User: The target is YigI, a medium/long-chain acyl-CoA thioesterase from Gammaproteobacteria, and the binder is a nanobody.

Target sequence: MSDLLELGRWSLSQQPFSCLMETKFEKAEKGDVVLSLDVRDEFKQNYGAVHGGVISYMIDVGLAYAAASEIRDCVTSELKINYLRPAVGEKIVARAKSIHVGSRQVVCECQVFSRHAEEEILVAIGIGTVNRVTDNRQN

Starting nanobody: QVQLVESGGGLVQAGDSLRLSCAASGRLSRFPALGWFRQAPGKERERVASINLRGDRIDYADSVKGRFTISRDNAKRTLYLQMNTLKPEDTAVYYCAATKSLFNIYWGQGTQVTVSS

Predicted starting complex, target first:
């Protein structure tokens, strides 16, 4: 279990886009992962809230790791996002969990929170399907 | 499937050098990152060094910075760990690892390194 967090951090550090975003792996358990990032001015839209693209990135990476904790090789097939409130805090936290582990697919959910000081506000939710892949597709 | 096989471990004196090798059954270029981990008795396995596909991102644990060097030879399908100025606290089983994506990790069986004072 503690190995999973170290491996997730190693894997995340090898993704150029996640390195650009400075995303951190906070928790990694089978079917239950938590990721975060610190908000920078580059992440903000015209009115100062975090851009929906940053939120969608956090959901995408969260769903992928929740599914990958259940199955070996996988790729996201689809996700749907509902943006609920403006994200105006200094930190974004994504909490992703597997809902259903099938023979060919894993269905996952993700909740995204905006944190200001000690307070978290739910700002988006997502649900997605992540498919198993074969080793030869990853050449 | 890839198989990873470590070699080069052994018993050495403090201050000595040792070079570990990890032979892969397939191309190393299939993996975004390769690494060396170690596990001392009674401790959790820790990452010692990591190198990405391009070789331009190399990370070391603080305890080995300046003493250990990771390198890869794609033509020989081999990952290396050069360990200089060895200390008794470097005593561990050393594992070669390759990450393909997310949590998809391939592991070697490990090679023992013992450093006597």
């Amino acid at each position: 279990m503690s190995d999973l967090l170290e491996l997730g951090r190693w894997s995340l550090s090898q993704q150029p886009f996640s390195c650009l975003m400075e995303t951190k792996f906070e928790k990694a358990e089978k079917g239950d992962v938590v990721l975060s990032l610190d908000v920078r001015d580059e992440f903000k839209q015209n009115y100062g809230a975090v851009h929906g693209g940053v939120i969608s990135y956090m959901i995408d990476v969260g769903l992928a790791y929740a599914a990958a904790s259940e199955i070996r090789d996988c790729v996201t097939s689809e996700l749907k996002i509902n943006y609920l409130r403006p994200a105006v805090g200094e930190k974004i936290v994504a909490r992703a969990k597997s809902i259903h582990v099938g023979s060919r697919q894993v269905v996952c959910e993700c909740q995204v929170f905006s944190r200001h000081a000690e307070e978290e506000i739910l700002v988006a939710i997502g649900i997605g399907t992540v498919n198993r892949v074969t080793d030869n597709r990853q050449n | 499937q890839v198989q990873l096989v470590e070699s080069g471990g052994g018993l050495v004196q403090a201050g000595d050098s040792l070079r570990l090798s990890c032979a892969a059954s397939g191309r190393l270029s299939r993996f975004p990152a390769l690494g060396w981990f170690r596990q001392a008795p009674g401790k959790e396995r820790e990452r010692v060094a990591s190198i990405n596909l391009r070789g331009d991102r190399i990370d070391y644990a603080d305890s080995v910075k300046g003493r250990f060097t990771i390198s890869r030879d794609n033509a020989k399908r081999t990952l290396y760990l050069q360990m200089n100025t060895l200390k008794p606290e470097d005593t561990a089983v050393y594992y070669c690892a390759a990450t393909k994506s997310l949590f998809n990790i391939y592991w070697g069986q490990g090679t023992q390194v013992t450093v006597s004072s």

Where is the site?

Model: It is mostly helical. The target's first helix presents L7, W10 and Q14, another contributes Y65 and A68, and a nearby loop carries R72 and D73. Nanobody numbering is sequential. All structures and binding effects here are computed, with nothing measured. Each round modifies the template, meaning the best design so far.

User: The first round pairs L34→H in CDR1 with F103→I in CDR3. L34 grazes target W10, while F103 nestles among target L4, L7, G8, F25, Y65, A68 and S69. Which way would binding move?

Model: Sharply downward, the predictions say, and no reliable pose emerges. Isoleucine may fill the ring's pocket poorly, or histidine may disturb the nanobody's core.

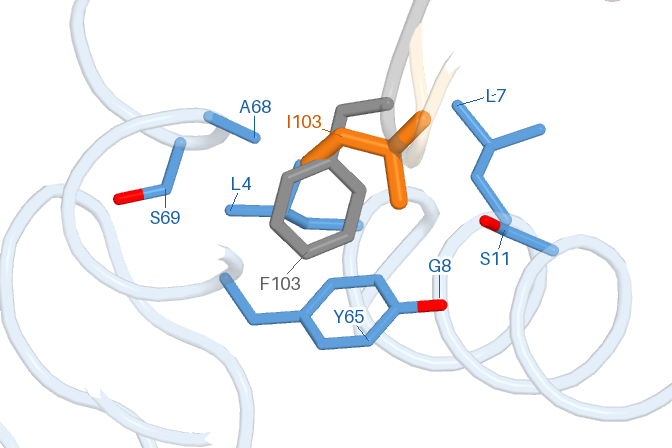
F103→I beside target L7, Y65 and A68, with the old side chain gray, the new one orange and target residues blue. In every panel, a dashed line is a polar contact in that particular model; a bond that most other predictions lack is treated as absent in the text.

User: N104 in CDR3 hydrogen-bonds to target R72 and D73. True or false: N104→L binds about as well as the template?

Model: True, as modelled. Leucine rests against both residues, perhaps making up for the lost hydrogen bonds. The template keeps N104.

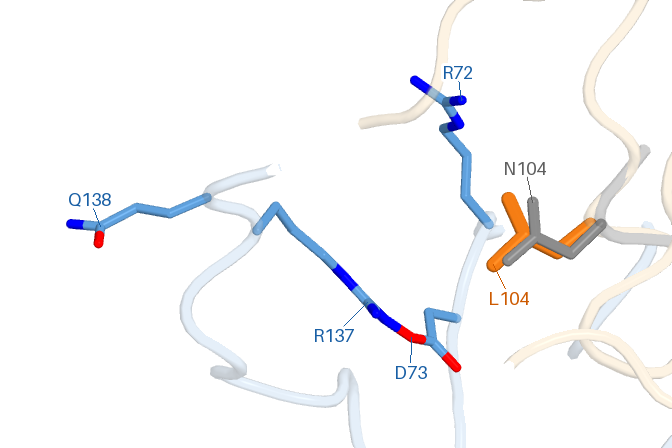
N104→L with target R72 and D73.

User: Take A98→P, L102→I and N104→S, all in CDR3. A98 brushes target W10, and N104 bonds to R72 and D73. L102 lies against target A64, Y65 and A68, its backbone hydrogen-bonded to S11. Does recognition improve?

Model: No, predicted recognition is far worse, with no dependable pose. Proline or the differently branched isoleucine could distort the loop, but their effects are inseparable here.

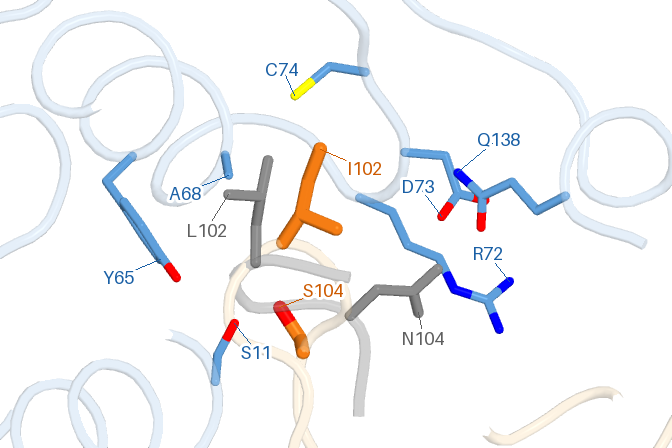
L102→I and N104→S, laid onto the earlier pose, with target Y65, A68, R72 and D73.

User: P32 in CDR1 just reaches target Q14, and D56 in CDR2 has no stable contact. Does P32→V with D56→S enhance binding?

Model: Yes, computed binding improves, and both enter the template. V32 packs against target Q14, while S56 makes no lasting contact. Nanobody N52 gains a hydrogen bond to Q14, and the I105 backbone gains one to target R72. Removing proline may let CDR1 settle closer, though neither substitution is tested alone.

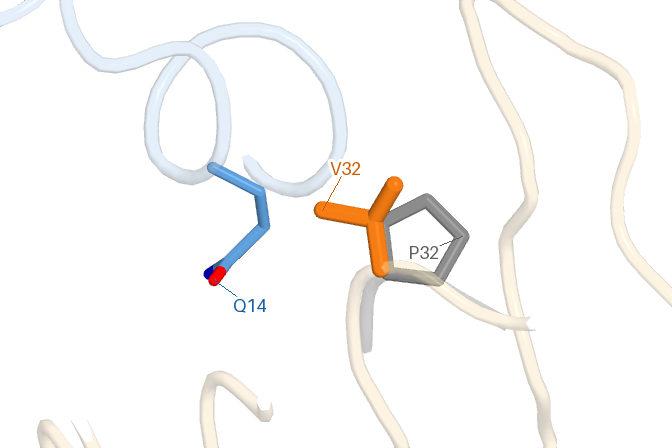
P32→V with target Q14.

User: Next come R54→K in CDR2, plus T99→N and Y106→R in CDR3. R54 has no regular partner, T99 rests on target W10, and Y106 skims R72. Do they hurt or help?

Model: They help in the model, and all three carry forward. N99 touches target W10 and S11, while K54 and R106 hold no steady contact. Nanobody R45 regains a salt bridge to target D3, but N104 and I105 lose their hydrogen bonds to R72. These mixed changes don't single out a cause.

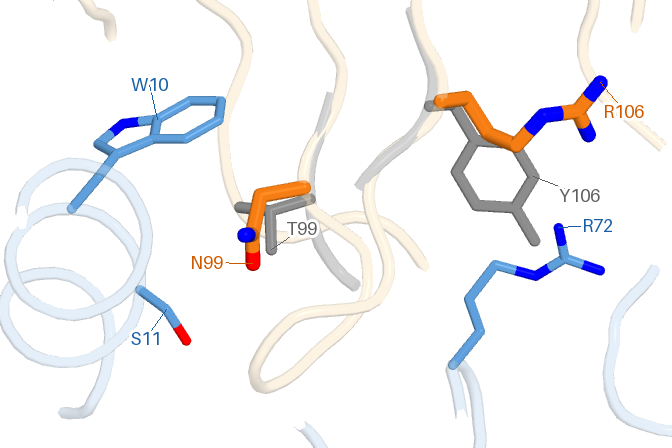
T99→N and Y106→R with target W10, S11 and R72.

User: Suppose the template acquires S101→Y, L102→V and N104→Q. S101 grazes target S11, L102 holds S11, A64, Y65 and A68, and N104 bonds to D73. Where does binding go?

Model: Far downward, most likely. Y101 meets target D73 and Q104 meets R72, but V102 loses A64 and the backbone bond to S11. Nanobody V32 and N52 also release target Q14. Valine may be too short to seat the loop.

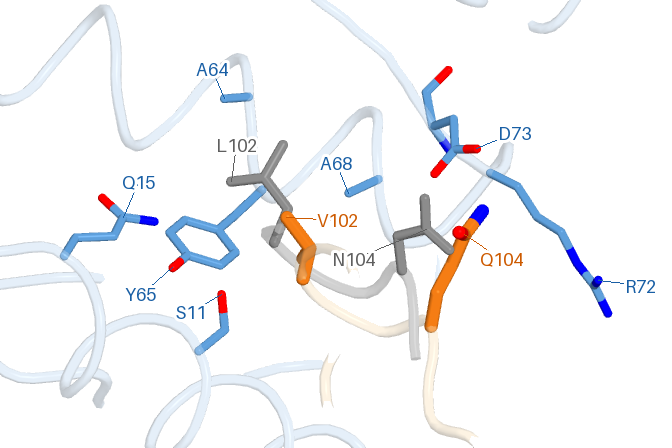
L102→V and N104→Q with target S11, A64, Y65, R72 and D73.

User: With N104 hydrogen-bonded to target D73, I claim N104→D binds about as well as the template. True?

Model: True, by prediction. D104 touches target R72 and D73, and nanobody S101 gains a hydrogen bond to D73. That may offset having two negative charges close together. The template stands.

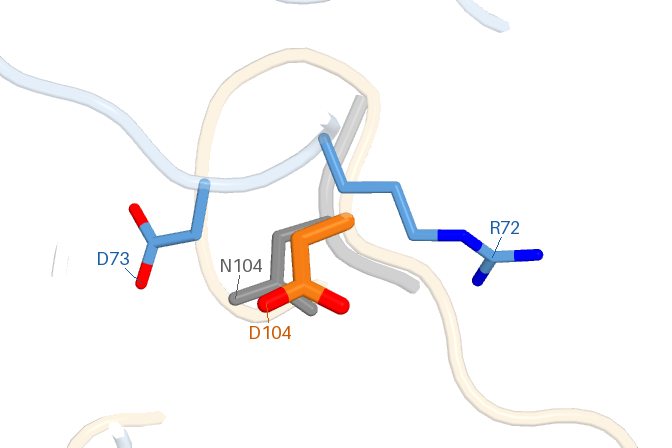
N104→D with target R72 and D73.

User: Consider R30→D in CDR1, I58→T in CDR2 and I105→V in CDR3. R30 brushes target N139, I58 lacks a steady contact, and I105 covers L7 and W10. Is recognition better?

Model: No, modelled recognition is essentially unaffected, so none is kept. D30 forms a salt bridge with target R137, and T58 stays uninvolved. V105 still covers L7 and W10, suggesting a smaller hydrophobic side chain can serve there.

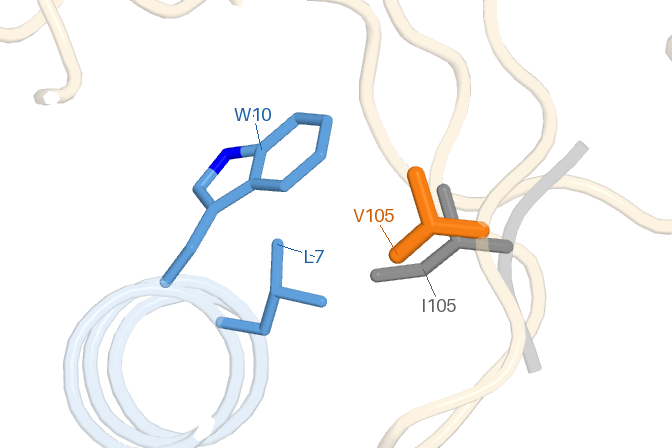
I105→V with target L7 and W10.

User: A33 in CDR1, S50 in CDR2 and A97 in CDR3 all lie against target W10, and A33 also meets Q14. Do A33→S, S50→M and A97→P enhance binding?

Model: No, they greatly reduce predicted binding. M50 touches W10, but S33 loses its contacts and P97 hardly reaches the ring. Nanobody F37 also leaves target L7. The small residues probably form a cradle for W10 that this combination deforms.

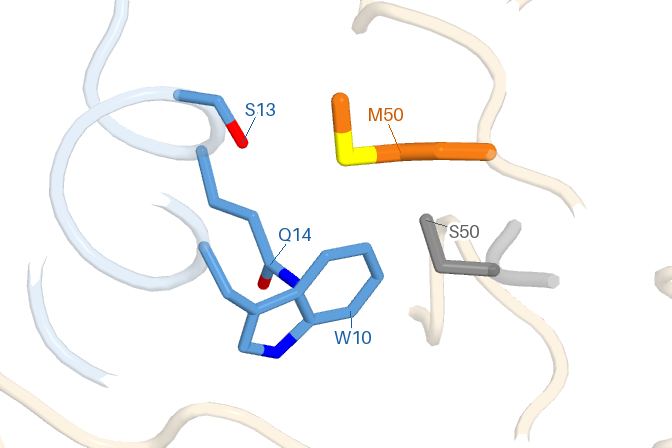
S50→M with target W10, S13 and Q14.

User: F103 occupies the pocket between the target's helices, reaching F25. Does F103→Y hurt or help?

Model: Neither, in the calculations. Tyrosine keeps most of the packing and hydrogen-bonds to the target's L4 backbone, but loses F25, plausibly an even trade. F103 stays.

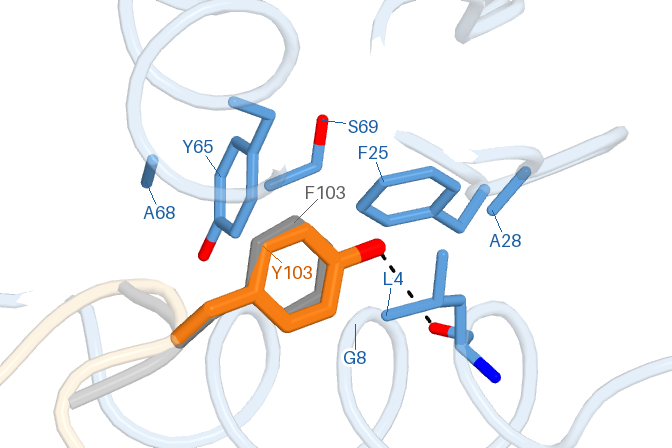
F103→Y with target L4, F25, Y65 and A68.

User: G35 in CDR1 skims target W10, and N99 touches W10 and S11. If the template takes G35→A and N99→D, how would binding move?

Model: Downward, the model suggests. A35 packs against W10, but D99 loses S11, and nanobody V32 and N52 lose target Q14. A charge beside the ring may be costly, or the added methyl may displace it.

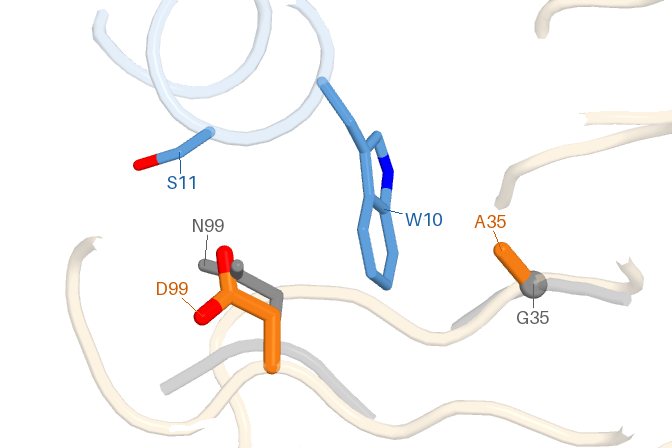
N99→D and G35→A with target W10 and S11.

User: Again N99 starts against target W10 and S11. True or false: N99→L and the template bind about equally?

Model: False; the variant is predicted to bind better and becomes the template. L99 spans target W10, S11 and Q14, although nanobody V32 loses its Q14 contact. A larger nonpolar surface probably suits the tryptophan better than an amide does.

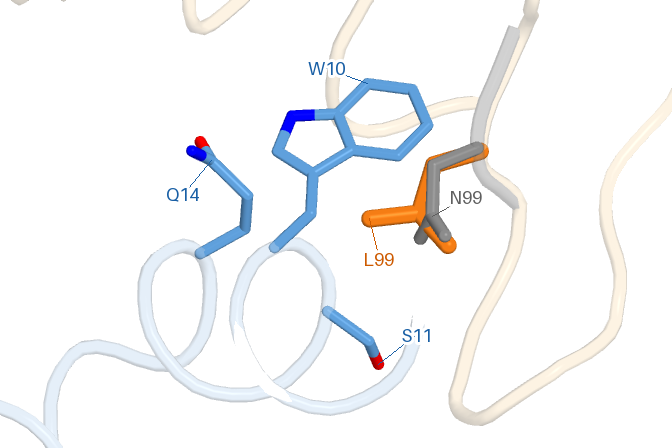
N99→L with target W10, S11 and Q14.

User: R30 now touches target Q138 and hydrogen-bonds to N139. N52 in CDR2 bonds to target Q14, and F103 fills its pocket. Do R30→H, N52→S and F103→M improve recognition?

Model: No, computed recognition worsens. H30 loses its partners, S52 scarcely reaches Q14, and M103 keeps the pocket contacts except S69. Lost hydrogen bonds or the missing aromatic ring could each contribute.

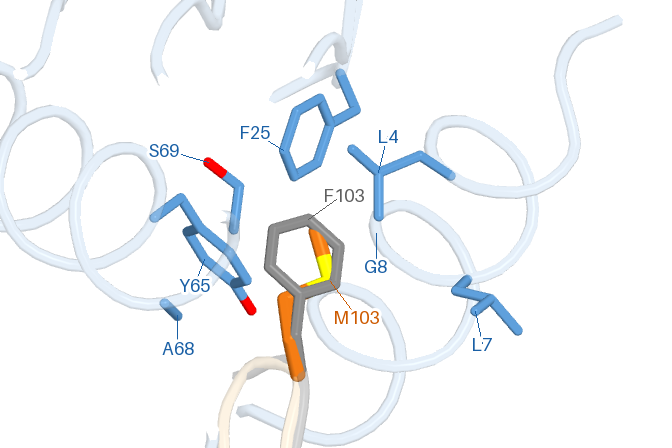
F103→M with target L7, F25, Y65 and S69.

User: N104 touches target R72 and bonds to D73. Does N104→E enhance binding?

Model: No, expected binding is about unaltered, and N104 remains. Glutamate forms a salt bridge with R72, and the nanobody's F103 backbone bonds to that residue's backbone. The cost of shedding water near the acidic D73 may cancel the gain.

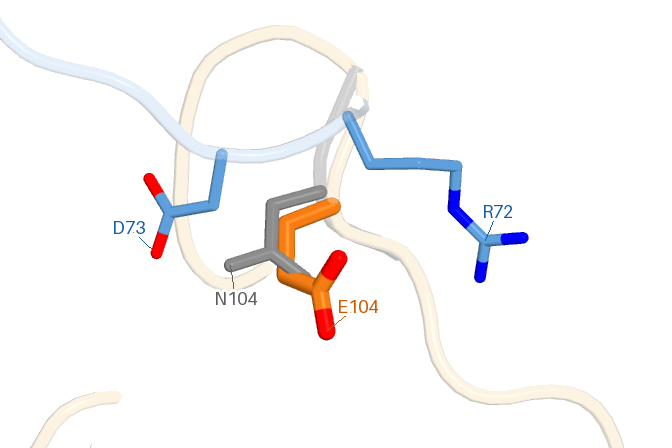
N104→E with target R72 and D73.

User: Try R30→Y, L99→G and L102→Q. R30 meets target Q138 and N139, L99 spans W10, S11 and Q14, and L102 holds S11, A64, Y65 and A68. Hurt or help?

Model: They hurt badly in the prediction. Y30 finds no stable partner, G99 only grazes W10, and Q102 loses A64 while keeping the backbone bond. Stripping hydrophobic surface from two CDR3 positions is a likely cause.

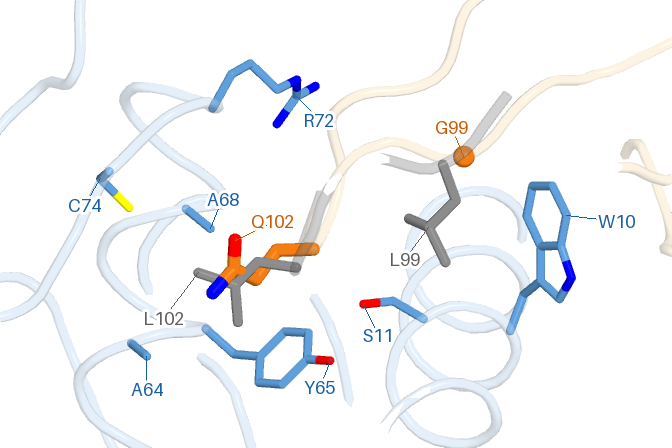
L102→Q and L99→G with target W10, S11, A64 and Y65.

User: S50 touches target W10, and I105 touches L7 and W10. Which direction would S50→F with I105→T take binding?

Model: Steeply downward, as computed. F50 contacts W10, but T105 retains only L7, and nanobody framework residues F37 and W107 both lose L7. The bulky ring may push the helix away, while threonine offers less hydrophobic cover.

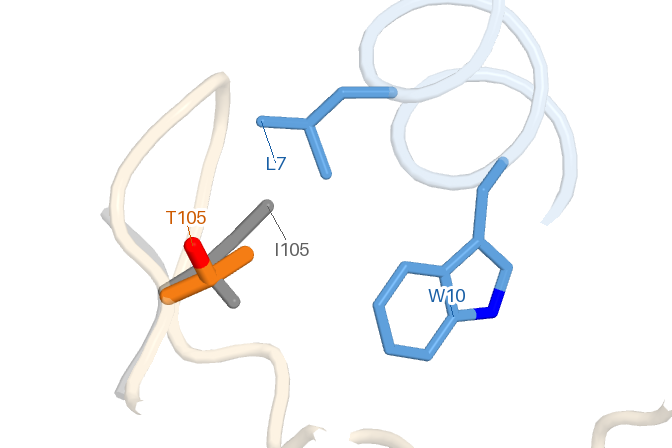
I105→T with target L7 and W10.

User: R30 holds target Q138 and N139, R57 in CDR2 bonds to the S13 backbone, and N104 contacts R72 and D73. A variant with R30→D, R57→V and N104→Y binds about like the template: true or false?

Model: True, according to the model, and the template is unchanged. D30 just brushes Q138, V57 loses contact, and Y104 rests on D73. These peripheral hydrogen bonds apparently contribute little.

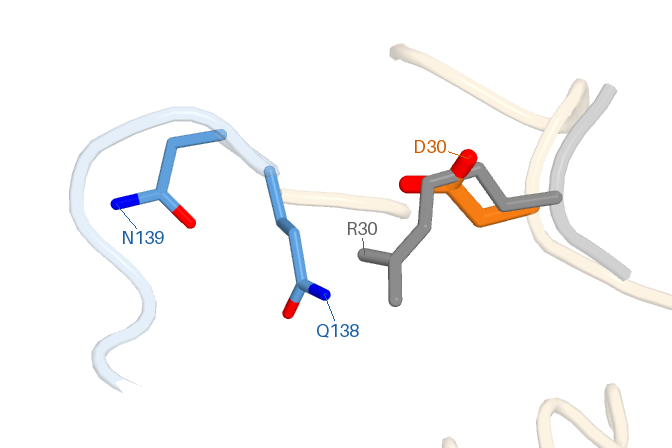
R30→D with target Q138 and N139.

User: G35 grazes target W10, R57 bonds to S13, and L102 holds S11, A64, Y65 and A68. Do G35→I, R57→M and L102→T confer better recognition?

Model: No, predicted recognition is much worse, and no trustworthy pose appears. Since R57 seemed dispensable earlier, crowding near W10 or the loss of L102 is the likelier explanation.

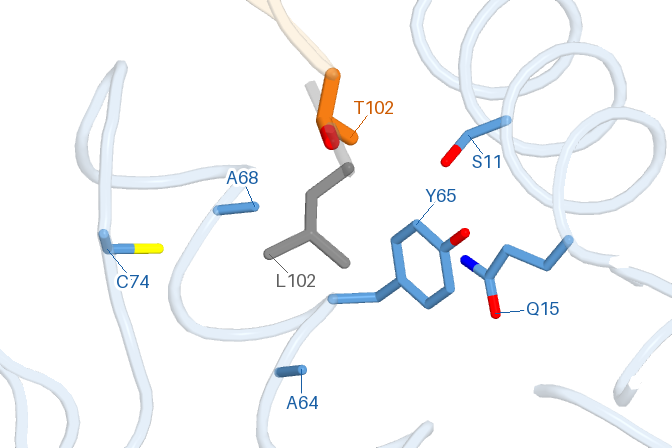
L102→T with target S11, A64, Y65 and A68.

User: Which design comes out best overall?

Model: The template carrying P32→V, R54→K, D56→S, T99→L and Y106→R. Its modelled interface is confident, and its predicted binding is far better than the starting design's.

Final sequence: QVQLVESGGGLVQAGDSLRLSCAASGRLSRFVALGWFRQAPGKERERVASINLKGSRIDYADSVKGRFTISRDNAKRTLYLQMNTLKPEDTAVYYCAALKSLFNIRWGQGTQVTVSS

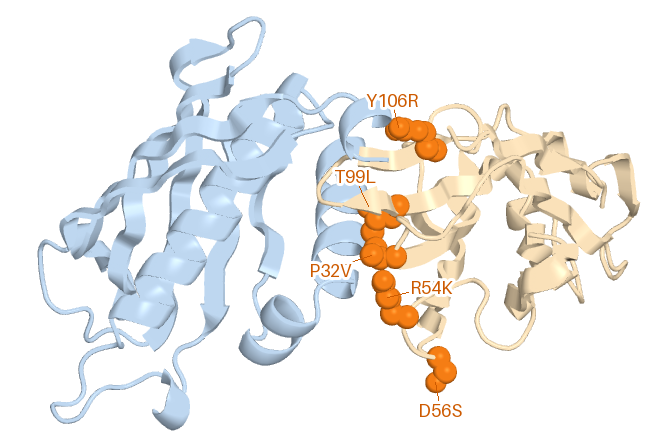
The whole final complex, with the target pale blue, the nanobody pale orange and side chains that differ from the start as orange spheres.

User: What does this target want from a binder?

Model: The predictions favor a close, largely hydrophobic fit around target L7 and W10. On the nanobody, that means small residues at 33, 35, 50 and 97, leucine at 99, and isoleucine or valine at 105, supported by framework F37 and W107. Position 103 suits phenylalanine or tyrosine in the pocket between the helices. Leucine is favored at 102, against target A64, Y65 and A68: every variant replacing it fares far worse, though each carries other substitutions.

The polar rim is more forgiving. Nanobody N52 bonds to target Q14 in each improved design, but 30, 57 and 104 tolerate changes, and new salt bridges at 30 or 104 bring no evident gain.

The predictions argue against added bulk at 35 or 50, proline at 97 or 98, acid or glycine at 99, and losing the ring at 103. Those warnings all come from combined substitutions, so the blame on any single one remains an inference.